Q: The target is a STAS-like domain-containing protein from Bacillales, possibly one domain of it: MVITVSVLDYVDSCYSNDDGAVVFEIIDSLLNKKNKVIVSFEGINSITSSFTNTAFVELIKKYDMDFVKQNLSFVKSNKAINQMIKSRFDFFSNNLQCV

The starting binder is a nanobody, numbered sequentially along its chain: QVQLVESGGGLVQAGGSLRLSCAVSGRTSIVKAVGWFRQAPGKEREFVAGILRKTGKTYVADSAKGRFTISRDNAKNSVYLQMDSLKPEDTALYYCAAHFLPRDEYIRAEELYAYWGQGTQVTVSS

Folding the sequences together gives this model.
């Protein structure tokens, strides 16, 4: 099933690690039930790296990048939010190393 | 994490009444819907009643309509199932469950319920 989750239904802002943990738990529960998830940022102007790492990068650590790209998408976003997400995903990918 | 604890089950004669309680604890702000499900031996688990926590809108399965009433107390993080005019076919293990979606089209969707209680037994003798 494809399920849309609006961030403002669960948190007042996308600032803290605690905000990120709430959003992570909701997405994780839906992904575990074999759903595809659309995250809506309606009413949100910006997100922090703390929120982004906790909510979304932790999903990549659990499910890997390919799974997240196939099963998680974002709507009602803006340039700042998109840049933050790309930045944190790129940072995570560049720091995965097998020595 | 969210925890759900049912109480109020027991043995009752046909025509009697019971009130089940579901105490919700933990990160309760993410819980948008609470449902009651039941499972009789050898049968599939089935939806009984559900409530949207914000609006208080309720949904009752046809088999229980007019006999069962679901209600909430948001201050106590609790949901109640009042069961009247009980029949032997109401005998089952009753579970409360919770999910995160504030939409009524998902209230009956058992597969979307992320947190479940252990269940409370209701036995209706003839």
């Amino acid at each position: 099933m494809v399920i849309t989750v609006s961030v403002l239904d669960y948190v007042d802002s996308c600032y803290s690690n605690d905000d990120g943990a709430v959003v992570f738990e909701i997405i994780d529960s839906l992904l575990n039930k074999k759903n595809k998830v659309i995250v809506s940022f309606e009413g949100i102007n910006s997100i922090t790296s703390s929120f982004t790492n906790t909510a979304f990068v932790e999903l990549i650590k659990k499910y890997d990048m390919d799974f997240v790209k196939q099963n998680l998408s974002f709507v009602k976003s803006n340039k700042a939010i998109n840049q933050m997400i790309k930045s944190r995903f790129d940072f995570f990918s560049n720091n995965l190393q097998c020595v | 994490q969210v925890q759900l604890v049912e109480s109020g089950g027991g043995l009752v004669q046909a025509g009697g009444s019971l009130r089940l309680s579901c105490a919700v604890s933990g990160r309760t702000s993410i819980v948008k819907a609470v449902g009651w499900f039941r499972q009789a031996p050898g049968k599939e688990r089935e939806f009984v009643a559900g409530i949207l926590r914000k609006t208080g809108k309720t949904y009752v399965a046809d088999s229980a309509k007019g006999r069962f009433t679901i209600s909430r107390d948001n201050a106590k993080n609790s949901v109640y199932l009042q069961m009247d005019s009980l029949k032997p076919e109401d005998t089952a293990l009753y579970y409360c469950a919770a999910h995160f979606l504030p939409r009524d089209e998902y209230i009956r969707a058992e597969e979307l319920y992320a947190y479940w209680g252990q269940g409370t037994q209701v036995t209706v003798s003839s």

A: All structures and changes in binding here are computed, not measured.

Q: What happens to binding in the R27V variant?

A: It likely goes down, so the starting design remains the incumbent. The binder's R27, in CDR1, lies against target V22 and forms a salt bridge with E25, both on a helix. Valine lacks arginine's reach and charge, which may be why the variant has no reliable pose.

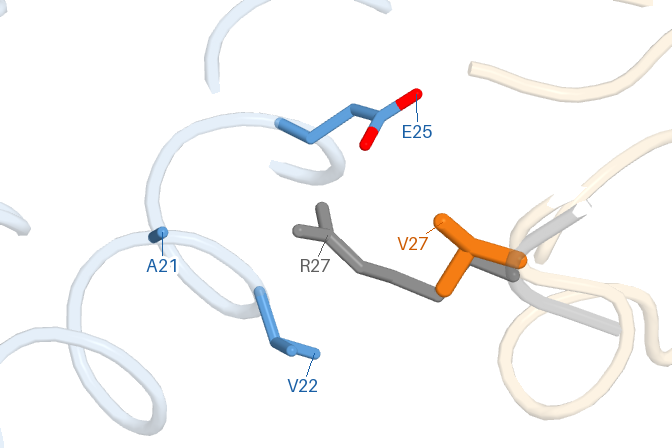
R27V beside target A21, V22 and E25, with the old side chain gray, the new one orange and target residues blue. These views use one predicted model apiece and draw its polar contacts as dashes; the discussion ignores those that don't recur across predictions.

Q: What is the expected outcome of L101D/Y106K relative to the incumbent?

A: Binding is likely much impaired, and both mutations are dropped. In CDR3, L101 rests on target I3, in a strand, and Y106 on target M1. The variant finds no convincing pose. Charges probably suit these greasy partners poorly, though neither mutation can be blamed alone.

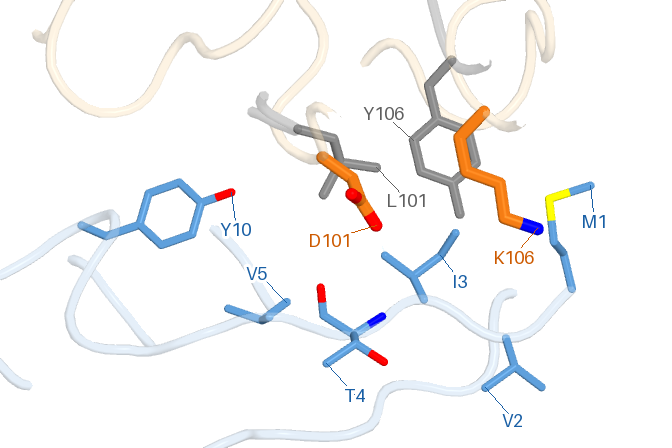
L101D/Y106K with target M1, I3, V5 and Y10.

Q: True or false: the F100L variant is predicted to bind less tightly than the incumbent.

A: False; it is predicted to bind more tightly and becomes the incumbent. In CDR3, F100 hydrogen-bonds through its backbone to target Y10 and leans on I26 and S29. Leucine gives up S29 but keeps the rest, while the binder's I30 gains contact with target I26. The smaller side chain may let CDR1 settle closer to the helix.

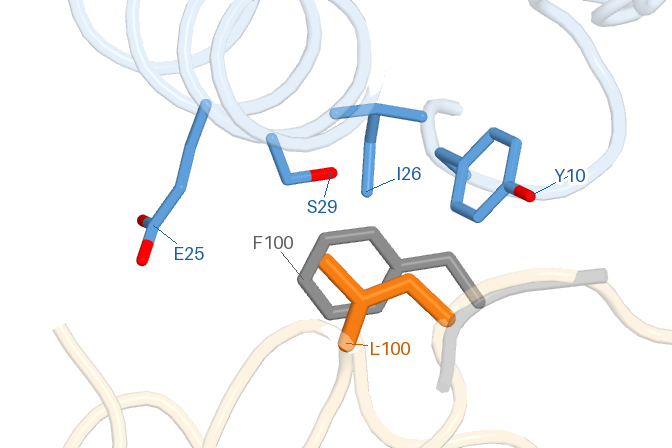
F100L with target Y10, E25, I26 and S29.

Q: Is complex formation favoured or disfavoured by P102N?

A: Strongly disfavoured in the prediction, so proline stays. P102 only grazes target D9 and Y10, yet the variant has no dependable pose. Proline restricts the backbone, so its value may lie in bracing CDR3 beside L100 and L101.

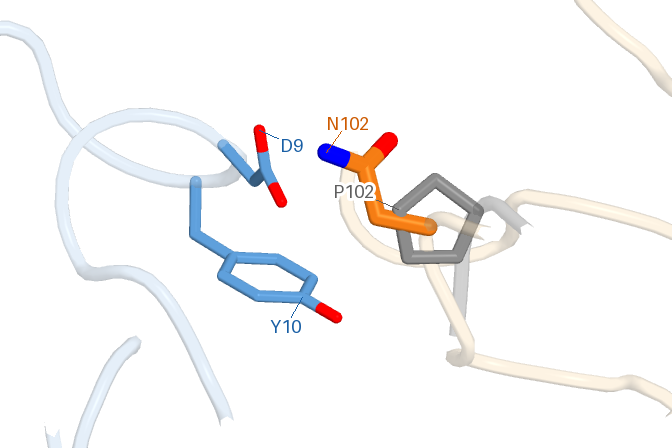
P102N, laid onto the earlier design's pose, near target D9 and Y10.

Q: Does P102R/Y115R help or hurt?

A: It is predicted to hurt, and is not kept. R102 reaches along the target from L8 to D12, adding hydrogen bonds to the backbone and a salt bridge with D12. In CDR3, R115 replaces tyrosine's hydrogen bond to target E25 with salt bridges to E25 and D28. But the pose shifts: despite fresh contacts elsewhere, the binder's R27 leaves V22, and I30 leaves E25 and I26. The new charge pairs apparently do not repay that rearrangement.

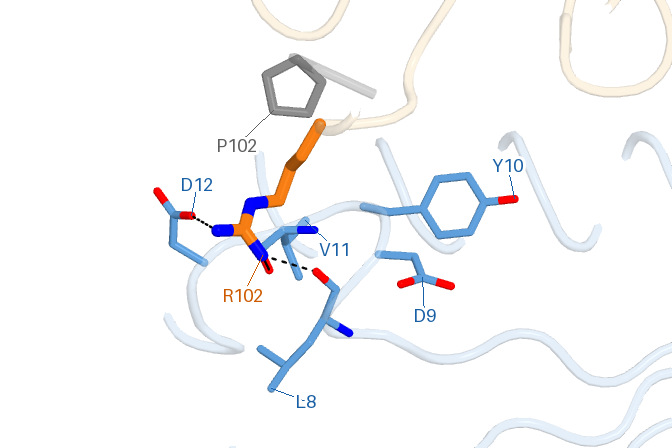
P102R, with the old binder laid onto the new pose, beside target L8, D9, Y10, V11 and D12.

Q: What happens to binding with E111Q/Y113D?

A: It likely falls, and the incumbent stands. In CDR3, E111 lies against target M1, whereas glutamine only brushes M1, K33 and N35. Position 113 skims target K33 as either tyrosine or aspartate, gaining no salt bridge. The binder's A114 picks up target S29, but the looser hold on M1 may matter more.

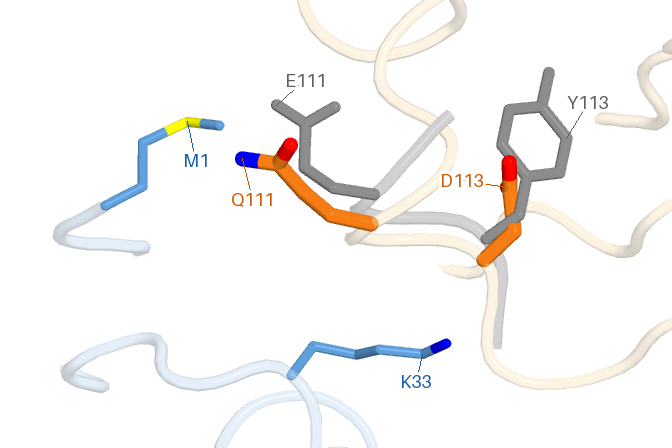
E111Q/Y113D near target M1 and K33.

Q: How is R103E/A109S expected to compare with the incumbent?

A: Binding is likely improved, and both mutations carry forward. Neither CDR3 position holds a steady contact with the target before or after, and the binder's L112 even loses target M1. The contacts do not explain the gain.

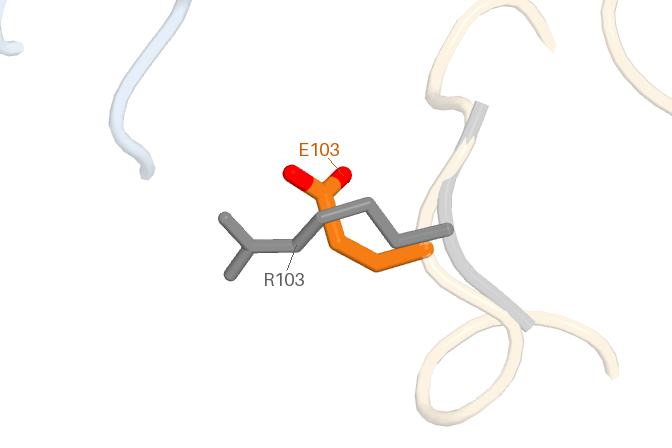
R103E, with no target residue close enough to draw.

Q: True or false: L100D/L101V/L112S weakens predicted binding.

A: True, and greatly, so the leucines stay. In the incumbent, L100 meets target I26, L101 meets I3 and L30, and L112 meets I3. Making these CDR3 side chains charged, shorter and polar, respectively, leaves no credible pose, probably because together they cover a hydrophobic patch between strand and helix.

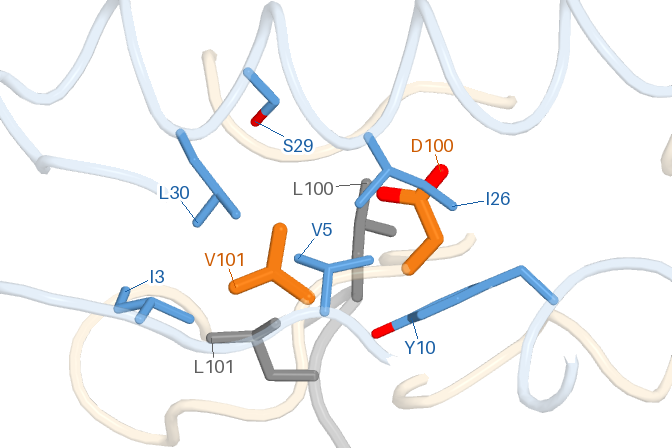
L100D/L101V with target I3, Y10, I26 and L30.

Q: Does K32N/L101W/Y113D favour or disfavour the complex?

A: The complex is predicted to be heavily disfavoured, and nothing is kept. K32, in CDR1, hydrogen-bonds to the backbone of target D9 and lies along Y10. Asparagine may be too short for that, and tryptophan too bulky for L101's place against I3 and L30. Y113 has only a glancing contact to lose. Without a trustworthy pose, these remain guesses.

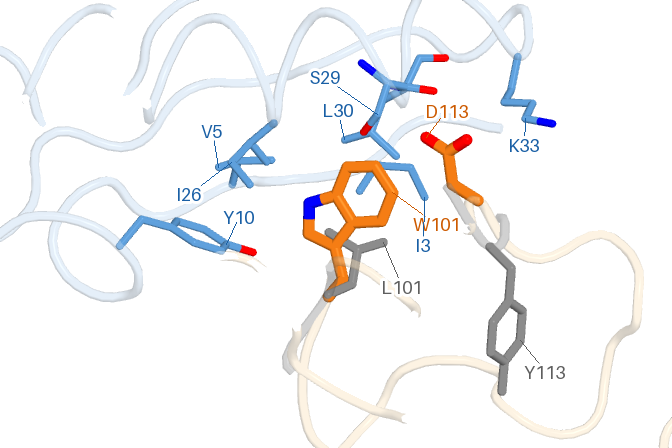
L101W/Y113D, laid onto the earlier design's pose, with target I3, L30 and K33.

Q: Does L100F/S109L help or hurt?

A: It likely hurts badly, and is discarded. Phenylalanine regains target S29, L109 just reaches M1, and the backbone of the binder's Y113 hydrogen-bonds to K33. However, the binder's I30 loses target Y10. The result fits the earlier preference for leucine at 100, though removing S109 may also contribute.

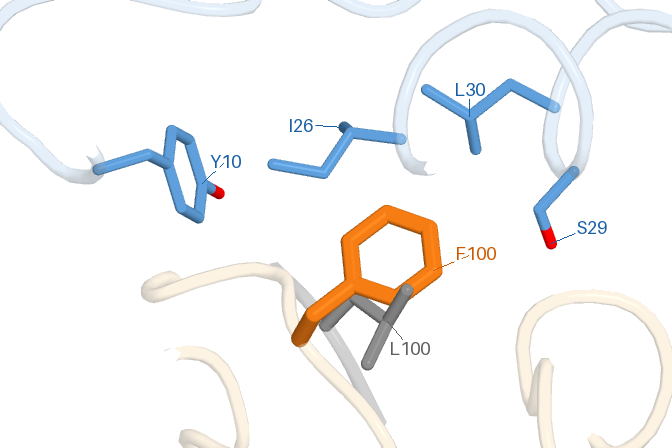
L100F with target Y10, I26, S29 and L30.

Q: What happens to binding in the R27I/I30M/A114L variant?

A: It likely drops sharply, leaving the incumbent in place. I27 touches target E25 but forfeits the salt bridge and V22. M30 keeps E25 and I26 but loses Y10. In CDR3, where alanine hardly reached target S29, L114 presses on S29, L30 and K33, while the binder's L101 loses L30. New contacts from L112 and Y115 do not rescue it. The CDR1 losses are a plausible cause, echoing R27V.

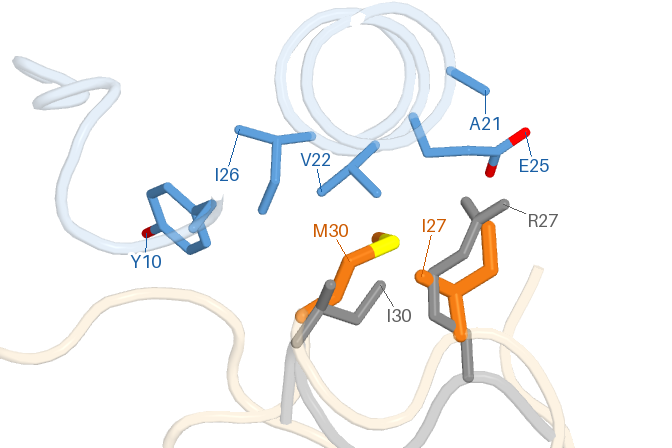
I30M/R27I with target Y10, V22, E25 and I26.

Q: What is the expected outcome of K32G/A114D?

A: Binding is likely far poorer, so neither is adopted, and no pose is well supported. Glycine removes the side chain that meets target D9 and Y10. Aspartate puts a charge close to target S29, where burying it could be costly. Either might be responsible.

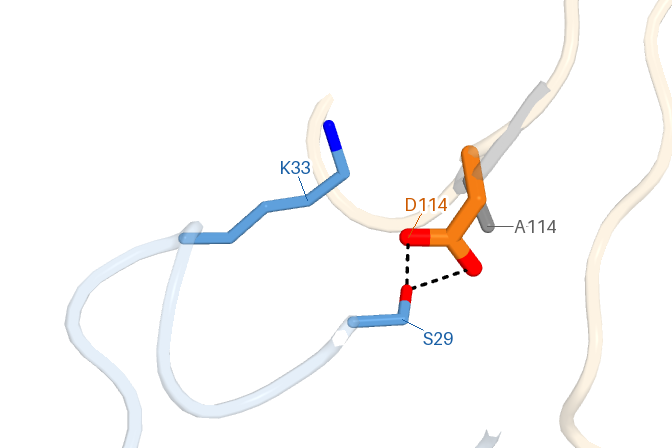
A114D near target S29 and K33.

Q: True or false: the E111W variant is expected to bind less tightly than the incumbent.

A: True, so glutamate stays. In this incumbent E111 only skirts target K33, and tryptophan merely brushes M1 and K33. Meanwhile the binder's I30 loses target Y10, and its E103 sits near target D9, like charge against like. Those indirect changes may account for the decline.

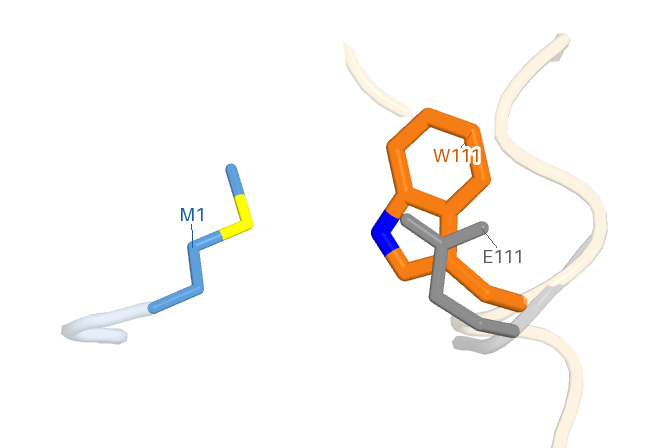
E111W near target M1.

Q: Is complex formation favoured or disfavoured by L52R/H99L/E105R?

A: Strongly favoured in the prediction, making this the incumbent. Position 52, in CDR2, and positions 99 and 105, in CDR3, have no lasting target contact before or after. The binder's L112 regains target M1, which seems too little to explain the gain. Loop shape or added positive charge facing an acidic surface could contribute, but no single mutation can be credited.

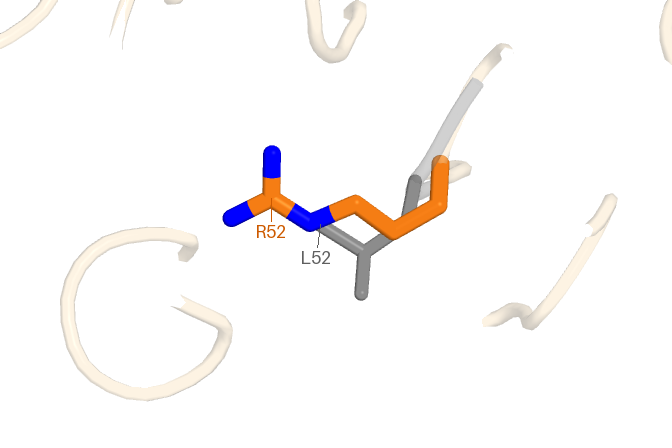
L52R, with no target residue near enough to show.

Q: Does L100M/P102K help or hurt?

A: It is expected to hurt a great deal, and is set aside. Methionine preserves leucine's contacts with target Y10 and I26, and K102 forms a salt bridge with D9, which proline only grazed. Yet the binder's I30 loses Y10 and I26. As with arginine at 102, a new salt bridge accompanies a poorer CDR1 fit.

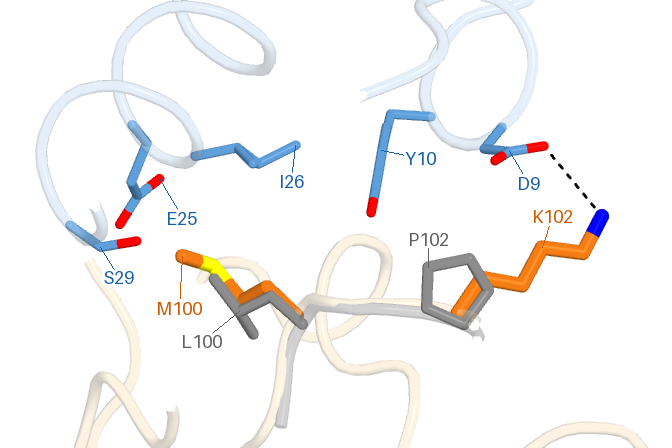
L100M/P102K with target D9, Y10 and I26.

Q: What happens to binding with S109A?

A: It likely falls steeply, so serine stays. S109 has no steady target contact, yet removing its hydroxyl leaves the pose uncertain. Serine may support the shape of CDR3. This suggests A109S contributed to the earlier gain, although the surrounding sequence has since changed.

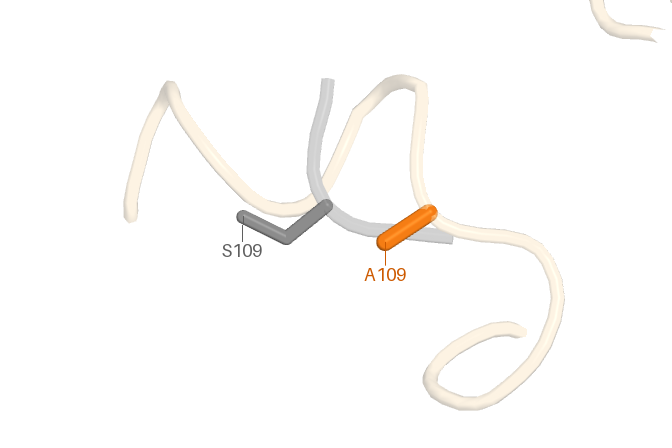
S109A, with no target residue close enough to draw.

Q: How is L100V/P102N expected to compare with the incumbent?

A: Binding is likely much impaired, and the incumbent holds. Valine retains leucine's contacts with target Y10 and I26, and N102 adds a hydrogen bond to D9, but the binder's I30 again loses Y10. P102N also fared poorly alone, so valine's share is unclear.

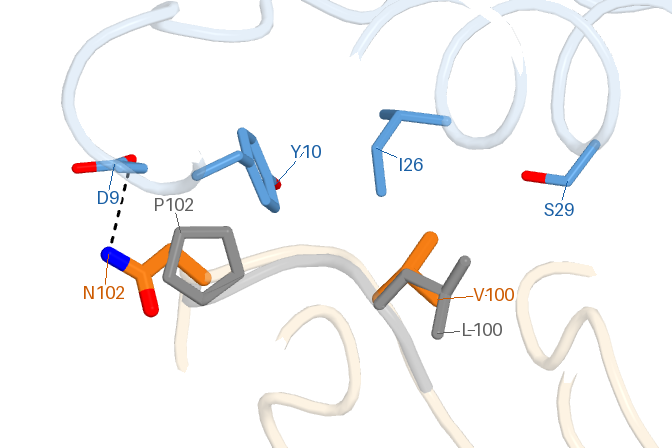
L100V/P102N with target D9, Y10, I26 and S29.

Q: Which design is best overall?

A: The one carrying L52R/H99L/F100L/R103E/E105R/A109S. It has a confidently modelled interface and is predicted to bind far better than the start: QVQLVESGGGLVQAGGSLRLSCAVSGRTSIVKAVGWFRQAPGKEREFVAGIRRKTGKTYVADSAKGRFTISRDNAKNSVYLQMDSLKPEDTALYYCAALLLPEDRYIRSEELYAYWGQGTQVTVSS

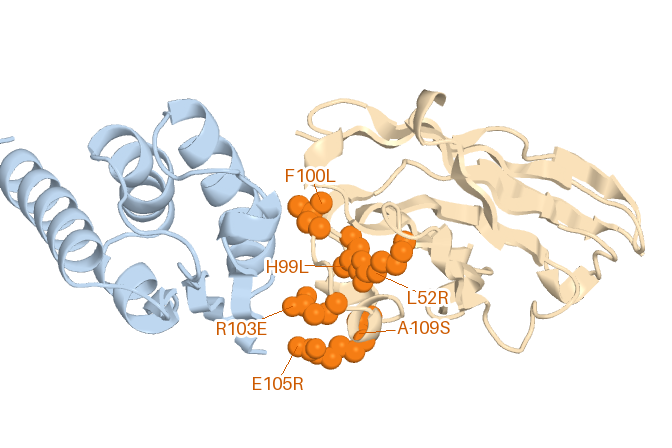
The whole final complex, target pale blue and binder pale orange, with side chains that differ from the start as orange spheres.

Q: What does this target want from a binder?

A: The predictions favour hydrophobic cover for target M1, I3, I26 and L30, supplied by leucines at binder positions 100, 101 and 112 and tyrosine at 106. Around that patch, they favour long, positive side chains in CDR1: R27 pairing with target E25, and K32 reaching D9 and Y10. Target E25 also takes hydrogen bonds from Y115 and the backbone of framework Q1. The binder's I30 spans target Y10, E25 and I26, and its contacts erode in many poorer variants.

They also favour residues with little or no target contact: P102, S109 and, as a group, R52, L99 and R105. They argue against charged or polar replacements for the leucines, an aromatic ring at 100, shorter side chains at 27 or 32, and trading proline 102 for extra polar contacts.